The target is a cupin type-2 domain-containing protein from Bifidobacterium.

Target sequence: MHREAAYAKYFIGQSYLAPLVSGKEVNVSNVTFEAGCRNNWHIHHKACQILIAVGGRGYYQEWGKEPVELNPGDVVYVATETKHWHGAAPDSDFAHIAIMNAVDGASNEWLEPVEAEYDALR

Starting binder sequence: QNHIRFIFGPDDDDKEVIKLLIKALELLIEALKDRRKQYGDKMPPSALRQINFIIDIAERLLEYLRRQ

In silico complex, binder last:
């Protein structure tokens, strides 16, 4: 998942991506979110994702569930076809490792911005 | 403390996904250790601490996944 200029439309705030492993079977990146930055609700079709929190403080939420605070050492398994979002806390930056398996026909479906749910974190 | 906490972890029915994640972690650890070996003496202390922290978390996660 690349979130620089091409994906800025689907994020509120500023994030940065640094690829670490680019393979035929898996991709691994380090992703950093400035405080307040989060992506829109979205779904990974056919591919799954692991997030490994490595810095700061963030949040992860699946649709219909309560948000979960992420701290360094926390690991999230995002099953395929799961509507979710993640990003930094309002008062902290956040960094995580993103691992995604490579699957033919995989795609990302970007949905609505996370606003009311995010404002409730304050 | 370097505690690992799983949120929505994989189950036994995801054996192929677990295998792919193990491979991803092995590649990540290798890449980070190579970078540390090649550039570690030139890194700021904060960058070196971050690399060591990521390697530690990745190795602990790898151990967990291999037992599943």
């Amino acid at each position: 998942m690349h979130r620089e200029a091409a994906y800025a439309k689907y994020f509120i705030g500023q994030s940065y991506l640094a690829p670490l492993v680019s393979g035929k079977e898996v991709n691994v990146s380090n992703v950093t979110f400035e405080a307040g930055c989060r992506n829109n609700w979205h779904i990974h079709h056919k591919a799954c994702q692991i997030l490994i929190a490595v810095g700061g403080r963030g949040y992860y939420q699946e649709w219909g569930k309560e948000p979960v605070e992420l701290n360094p050492g926390d690991v999230v398994y995002v099953a395929t076809e799961t509507k979710h979002w993640h990003g930094a806390a309002p008062d902290s930056d956040f960094a995580h490792i993103a691992i995604m398996n490579a699957v033919d026909g995989a795609s990302n479906e970007w949905l609505e911005p996370v606003e009311a749910e995010y404002d409730a974190l304050r | 403390q370097n505690h690992i906490r799983f949120i929505f972890g994989p189950d036994d029915d995801d054996k192929e996904v677990i295998k792919l994640l193990i491979k991803a972690l092995e590649l990540l650890i290798e890449a980070l250790k190579d970078r540390r070996k090649q550039y570690g003496d030139k890194m700021p202390p904060s960058a070196l601490r971050q690399i060591n922290f990521i390697i530690d978390i990745a190795e602990r996660l790898l151990e967990y996944l291999r037992r599943q």

All structures here are models, so every effect on binding is a prediction rather than a measurement.

Design 1 makes p.Ile4Phe + p.Ala47Glu, and is predicted to outperform the starting binder. In the binder's opening loop, Phe4 rests against target Gly73, which isoleucine only grazed. In helix 2, Glu47 reaches where alanine did not, hydrogen bonding to the backbone of target Met1 and His2. Binder Gln50 and Ile51 also engage that end of the target. Either mutation could be responsible, and both enter the baseline.

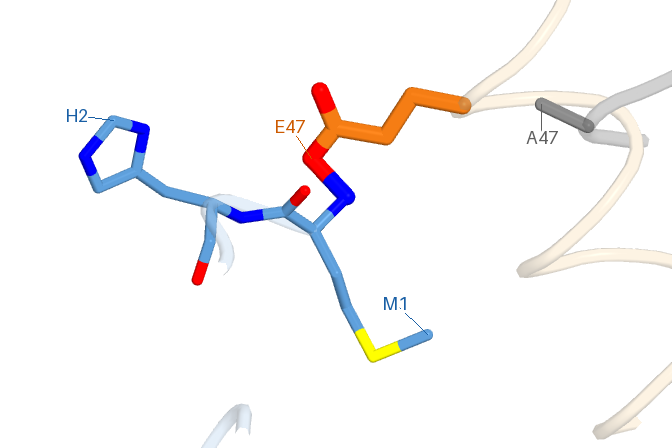
Binder p.Ala47Glu near target Met1 and His2, with the old side chain gray, the new one orange and target residues blue. Each close-up shows one of several predicted models, with close polar atoms joined by dashes; the text counts only contacts that most of the models share.

All told, the p.Phe4Tyr + p.Leu32Ile + p.Glu47Gly variant is predicted to bind more weakly than the baseline. Tyr4 still meets target Gly73, and Ile32 in helix 1 still meets target Leu20. Gly47 lets go of the target's N-terminus, as do binder Gln50 and Ile51, though the cost cannot be assigned to one mutation.

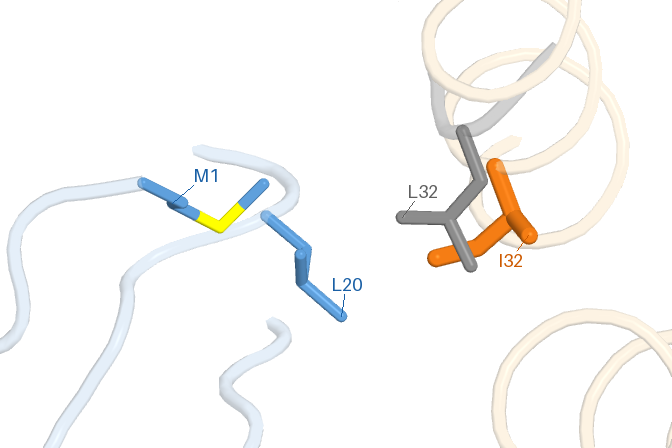
Binder p.Leu32Ile with target Met1 and Leu20.

The predicted verdict on p.Leu32Ile + p.Arg35Lys is that binding worsens. Lys35, in helix 1, makes firmer contact with target Met1 than arginine did, but Ile32 now only brushes target Leu20. Both designs with Ile32 fall short, hinting that leucine's shape suits this spot better.

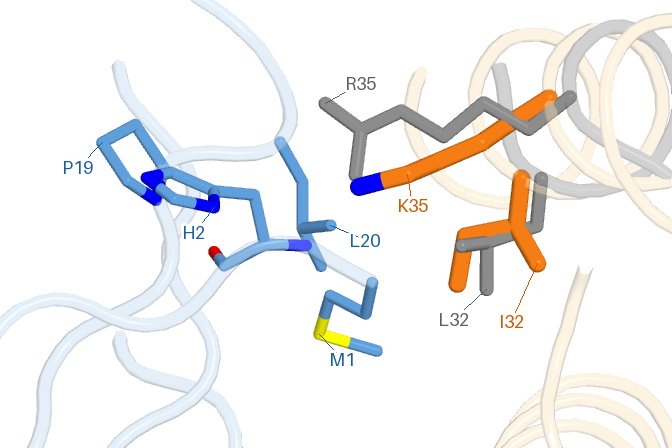
Binder p.Arg35Lys and p.Leu32Ile with target Met1, His2, Pro19 and Leu20.

Put simply, p.Ala24Tyr + p.Arg35Met makes the binder stick far less tightly in the prediction. The model cannot place it reliably, so there are no new contacts to read. Ala24 in helix 1 lay against target Ile99, and a tyrosine ring may be too bulky there.

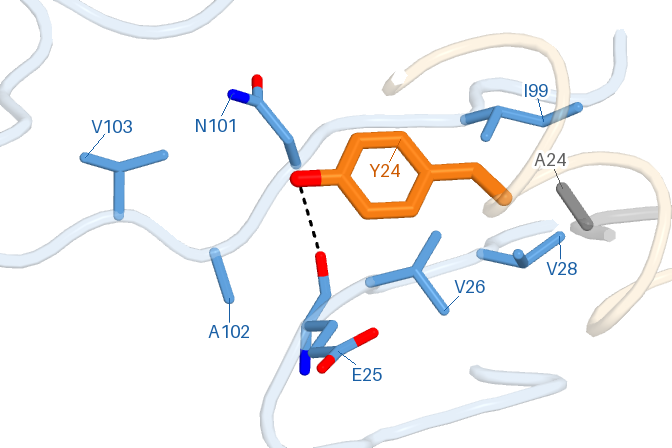
Binder p.Ala24Tyr among target residues including Val26, Val28, Ile99 and Asn101.

With p.Ile7Asn + p.Pro10Ser + p.Glu47Gly applied, binding is expected to hold roughly steady, and the baseline stays. Asn7, on the binder's strand, loses contact with target Val68 and Asp74 but still hydrogen bonds to the backbone of Val75 and Tyr77. Ser10 gives up proline's contact with target Tyr77, and Gly47 again releases the N-terminus. Strand pairing may matter more than these side chains.

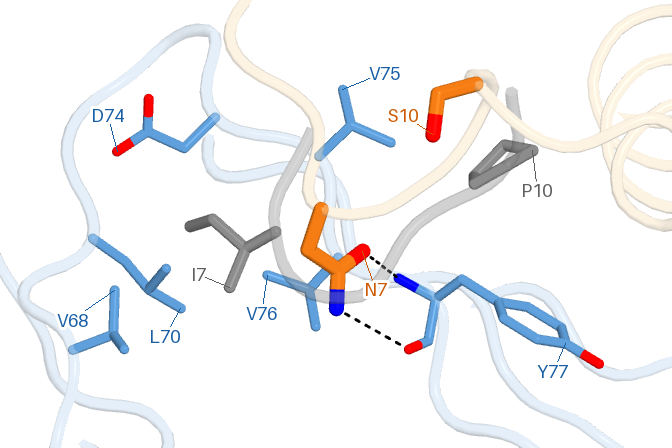
Binder p.Ile7Asn and p.Pro10Ser beside target Val68 and Asp74 through Tyr77.

Design 6 tests p.Ile7Trp + p.Leu27Ile + p.Ile54Met, and is predicted to underperform the baseline. Trp7 preserves the strand pairing but loses target Asp74, while Ile27 in helix 1 keeps target Val21. In helix 2, Met54 retains target Ile97 but trades Val54 for the polar Asn30, plausibly a poorer partner for a greasy side chain.

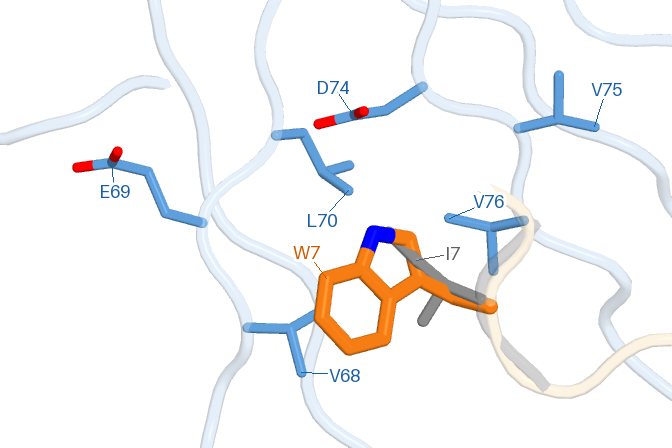
Binder p.Ile7Trp with target residues including Val68, Asp74, Val75 and Val76.

Overall, the p.Phe4Arg + p.Leu25Asp + p.Leu27Glu variant is predicted to bind much more weakly, and no dependable complex emerges. The replaced residues lay against target Gly73, near Ile52 and against Val21, respectively. All three become charged, and burying charge against a nonpolar surface is probably costly.

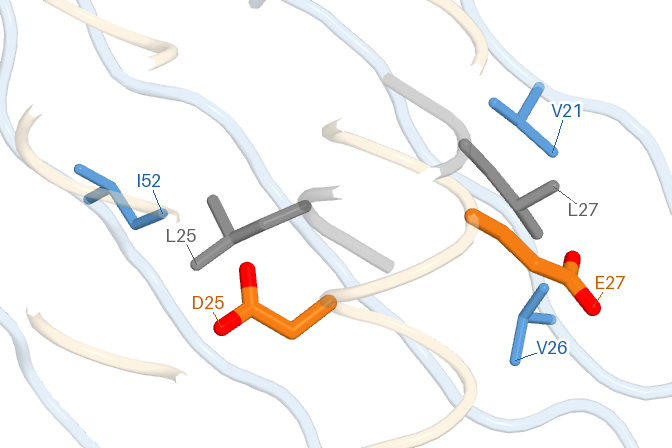
Binder p.Leu27Glu and p.Leu25Asp with target Val21, Val26 and Ile52.

For p.Phe8His + p.Glu47Tyr, the computed binding verdict is little change, and neither mutation is kept. Phe8, just past the binder's strand, touched target Tyr60, Glu62, Lys65 and Val68, whereas histidine only skims Tyr77. Tyr47 finds no lasting partner. Glu47's hydrogen bonds again look dispensable, which suggests that Phe4 may have mattered more in design 1.

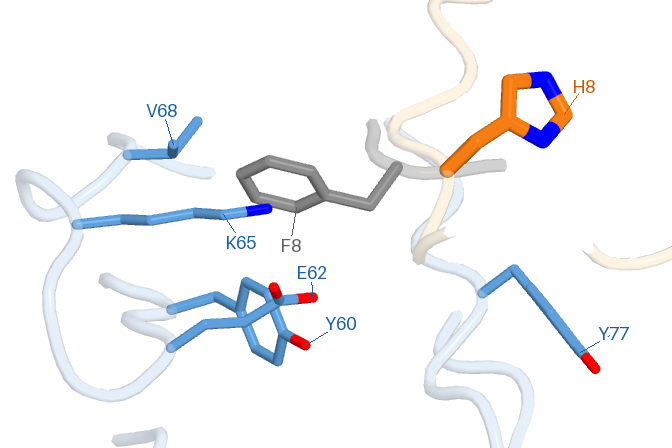
Binder p.Phe8His with target Tyr60, Glu62, Lys65, Val68 and Tyr77.

In short, p.Lys23Ile + p.Ile57Met is predicted to make the binder stick more tightly. Ile23 in helix 1 settles against target Glu25, which lysine hardly reached. Met57 in helix 2 keeps target Val54 and extends to Pro72 and Gly73, so its longer, flexible chain may fill the space better. Binder Arg5 also regains a backbone hydrogen bond with target Gly73. Both mutations join the baseline.

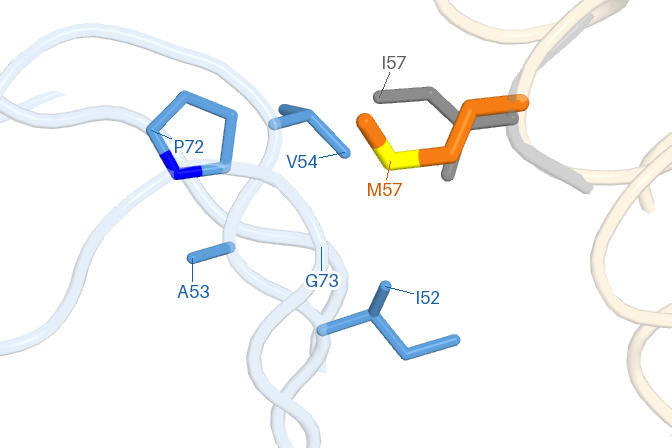
Binder p.Ile57Met with target Ile52, Ala53, Val54, Pro72 and Gly73.

With p.Asp14Val + p.Ala24Tyr + p.Arg35Met in place, predicted binding is greatly reduced. Position 14 in helix 1 stays off the target. Tyr24 adds target Asn101 to alanine's Val26 and Ile99, but binder Leu20 and Leu27 lose their contacts, as though the ring props the helix away. Met35 also drops the hydrogen bond that Arg35 makes to the backbone of target Pro19 in this baseline, so either change could hurt.

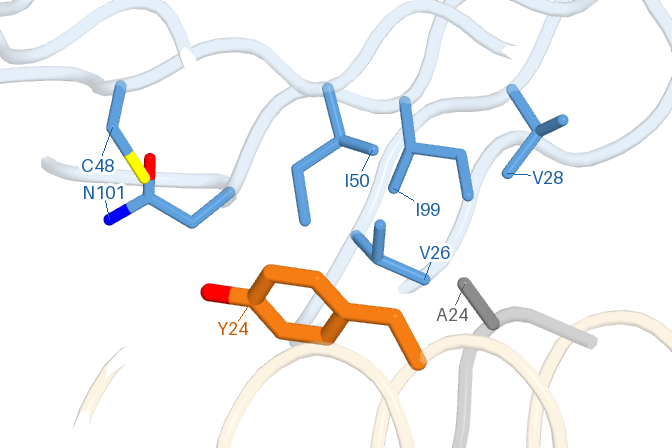
Binder p.Ala24Tyr among target residues including Val26, Ile50, Ile99 and Asn101.

Design 11 carries p.Val17Ala + p.Arg35Tyr, and falls below the baseline in the prediction. Ala17 in helix 1 still touches target Tyr77, with a smaller side chain. Tyr35 leaves target Pro19 and Leu20 to hydrogen bond with the backbone of Met1, which may be a less useful anchor.

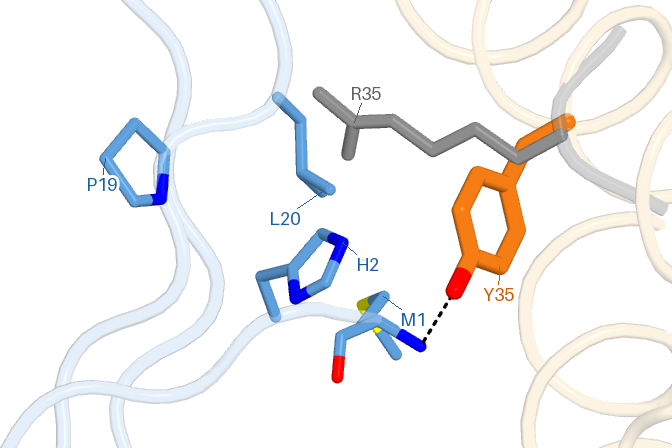
Binder p.Arg35Tyr with target Met1, His2, Pro19 and Leu20.

Taken together, p.Leu20Ser + p.Phe53Ile gives much weaker predicted binding. Binder Leu20 in helix 1 lay against target Val26 and Asn101, but the small, polar serine scarcely reaches Val26. Ile53 in helix 2 loses phenylalanine's contact with target Val54. With binder Leu32 and Arg35 also losing contacts, both helices seem to loosen.

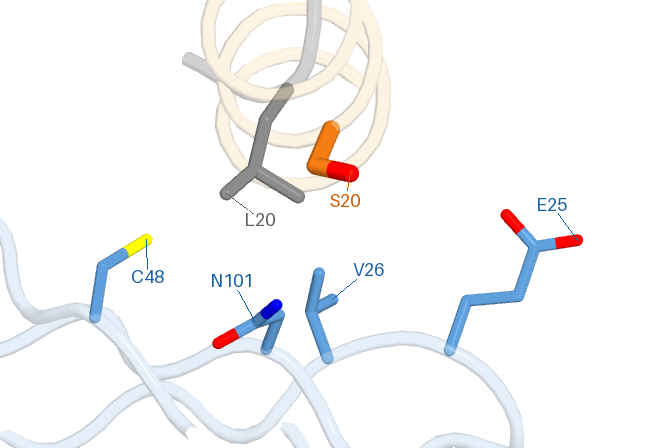
Binder p.Leu20Ser with target Glu25, Val26, Cys48 and Asn101.

The modelled verdict on p.Pro10Ala + p.Leu21Met is steady binding, so the baseline stands. Neither proline nor alanine at loop position 10 holds the target here. Met21 in helix 1 meets target Ile50 as leucine did, suggesting that another long hydrophobic side chain can serve.

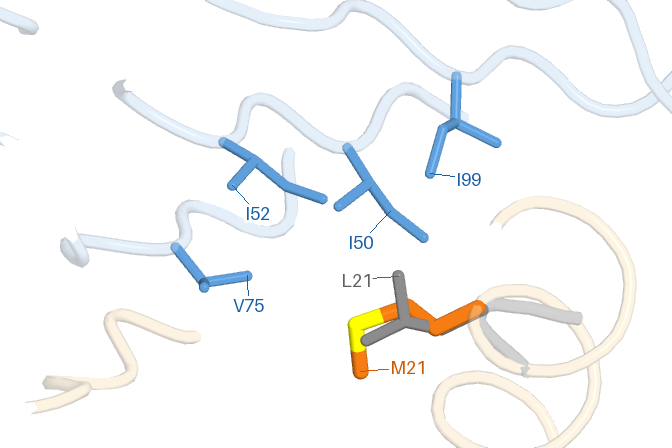
Binder p.Leu21Met with target Ile50, Ile52, Val75 and Ile99.

Simply put, p.Asp14Glu + p.Ile54Ala is expected to loosen the binder's grip. Position 14 again makes no stable contact. Ala54 is too short to reach target Val54 and Ile97, and binder Gln50 and Ile51 lose the target's N-terminus. Alongside the methionine result, this suggests that isoleucine fits this hydrophobic patch particularly well.

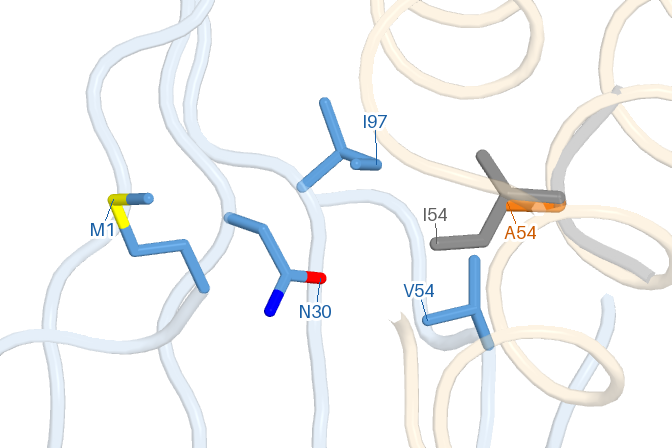
Binder p.Ile54Ala with target Met1, Asn30, Val54 and Ile97.

With p.Leu20Ile + p.Leu21Val applied, predicted binding drops sharply. Ile20 makes only glancing contact with target Val26, Cys48, Ile50 and Ile99, while Val21 keeps Ile50. Binder Arg35, Ile54 and Met57 each lose a contact too. Both new side chains branch close to the backbone, which suits helices less well than leucine, so greasiness alone seems insufficient.

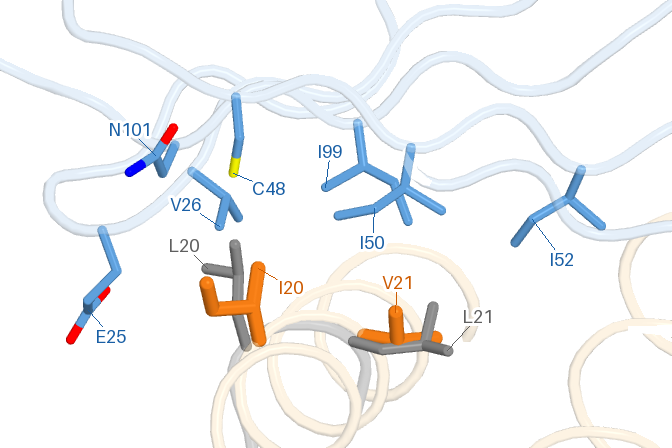
Binder p.Leu20Ile and p.Leu21Val among target residues including Val26, Cys48, Ile50 and Ile99.

Design 16 introduces p.Asn2Tyr + p.Asp12Val + p.Phe53His, and is predicted to outperform the baseline. Loop position 2 stays clear of the target, but Val12 gives another binder loop a nonpolar contact with target Tyr77 that aspartate lacked. His53 replaces phenylalanine's packing with a hydrogen bond to the backbone of target Val54. Binder Val17 and Leu21 also gain target Ile50 and Ile52, respectively. All three mutations are kept, with their separate contributions unknown.

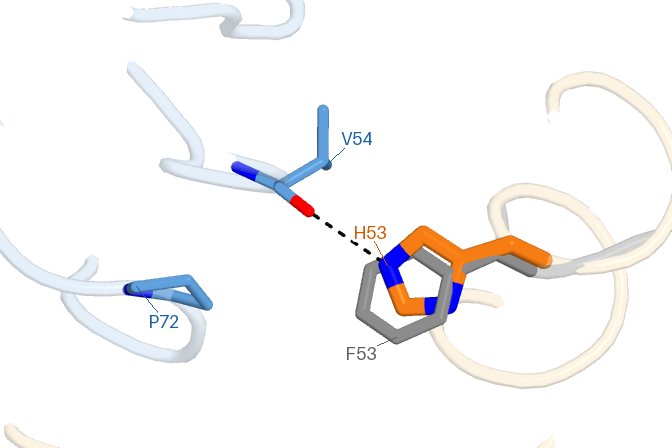
Binder p.Phe53His with target Val54 and Pro72.

That design is the best overall, with a confidently modelled interface and far stronger predicted binding than the start. It carries p.Asn2Tyr + p.Ile4Phe + p.Asp12Val + p.Lys23Ile + p.Ala47Glu + p.Phe53His + p.Ile57Met.

Final binder sequence: QYHFRFIFGPDVDDKEVIKLLIIALELLIEALKDRRKQYGDKMPPSELRQINHIIDMAERLLEYLRRQ

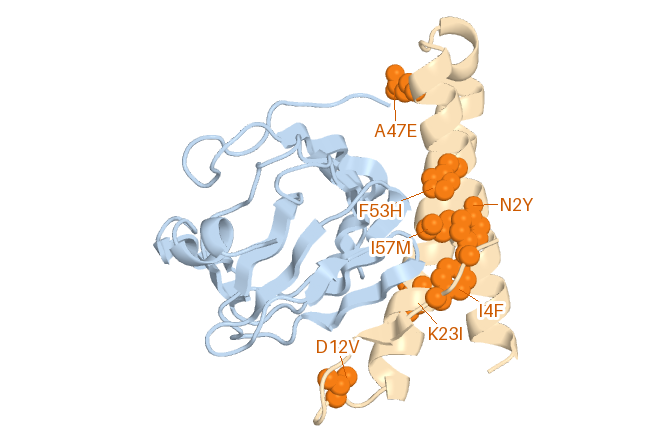
The final complex, with the target pale blue, the binder pale orange and side chains that differ from the start as orange spheres.

For this target, the predictions favor a binder that pairs a strand with target Gly73 through Tyr77 and covers the neighboring hydrophobic sheet with two helices. Binder Arg5 and Ile7 supply the backbone pairing, with Arg5 also forming a salt bridge to target Asp74. Helix 1 appears to want leucine at 20 and 32, a long hydrophobic residue at 21, a small one at 24, nonpolar residues at 25 and 27, and arginine at 35. Helix 2 does best with isoleucine at 54, methionine at 57 and histidine at 53, where it can reach the target's backbone. Nonpolar residues at binder positions 4, 12 and 23 accompany the gains, while 8, 10 and 47 look forgiving.

Since the mutations always come in groups, these preferences are inferences. The predictions argue against bulk at binder position 24, charge on the nonpolar face of helix 1, and shrinking or reshaping the side chains at 20 and 54.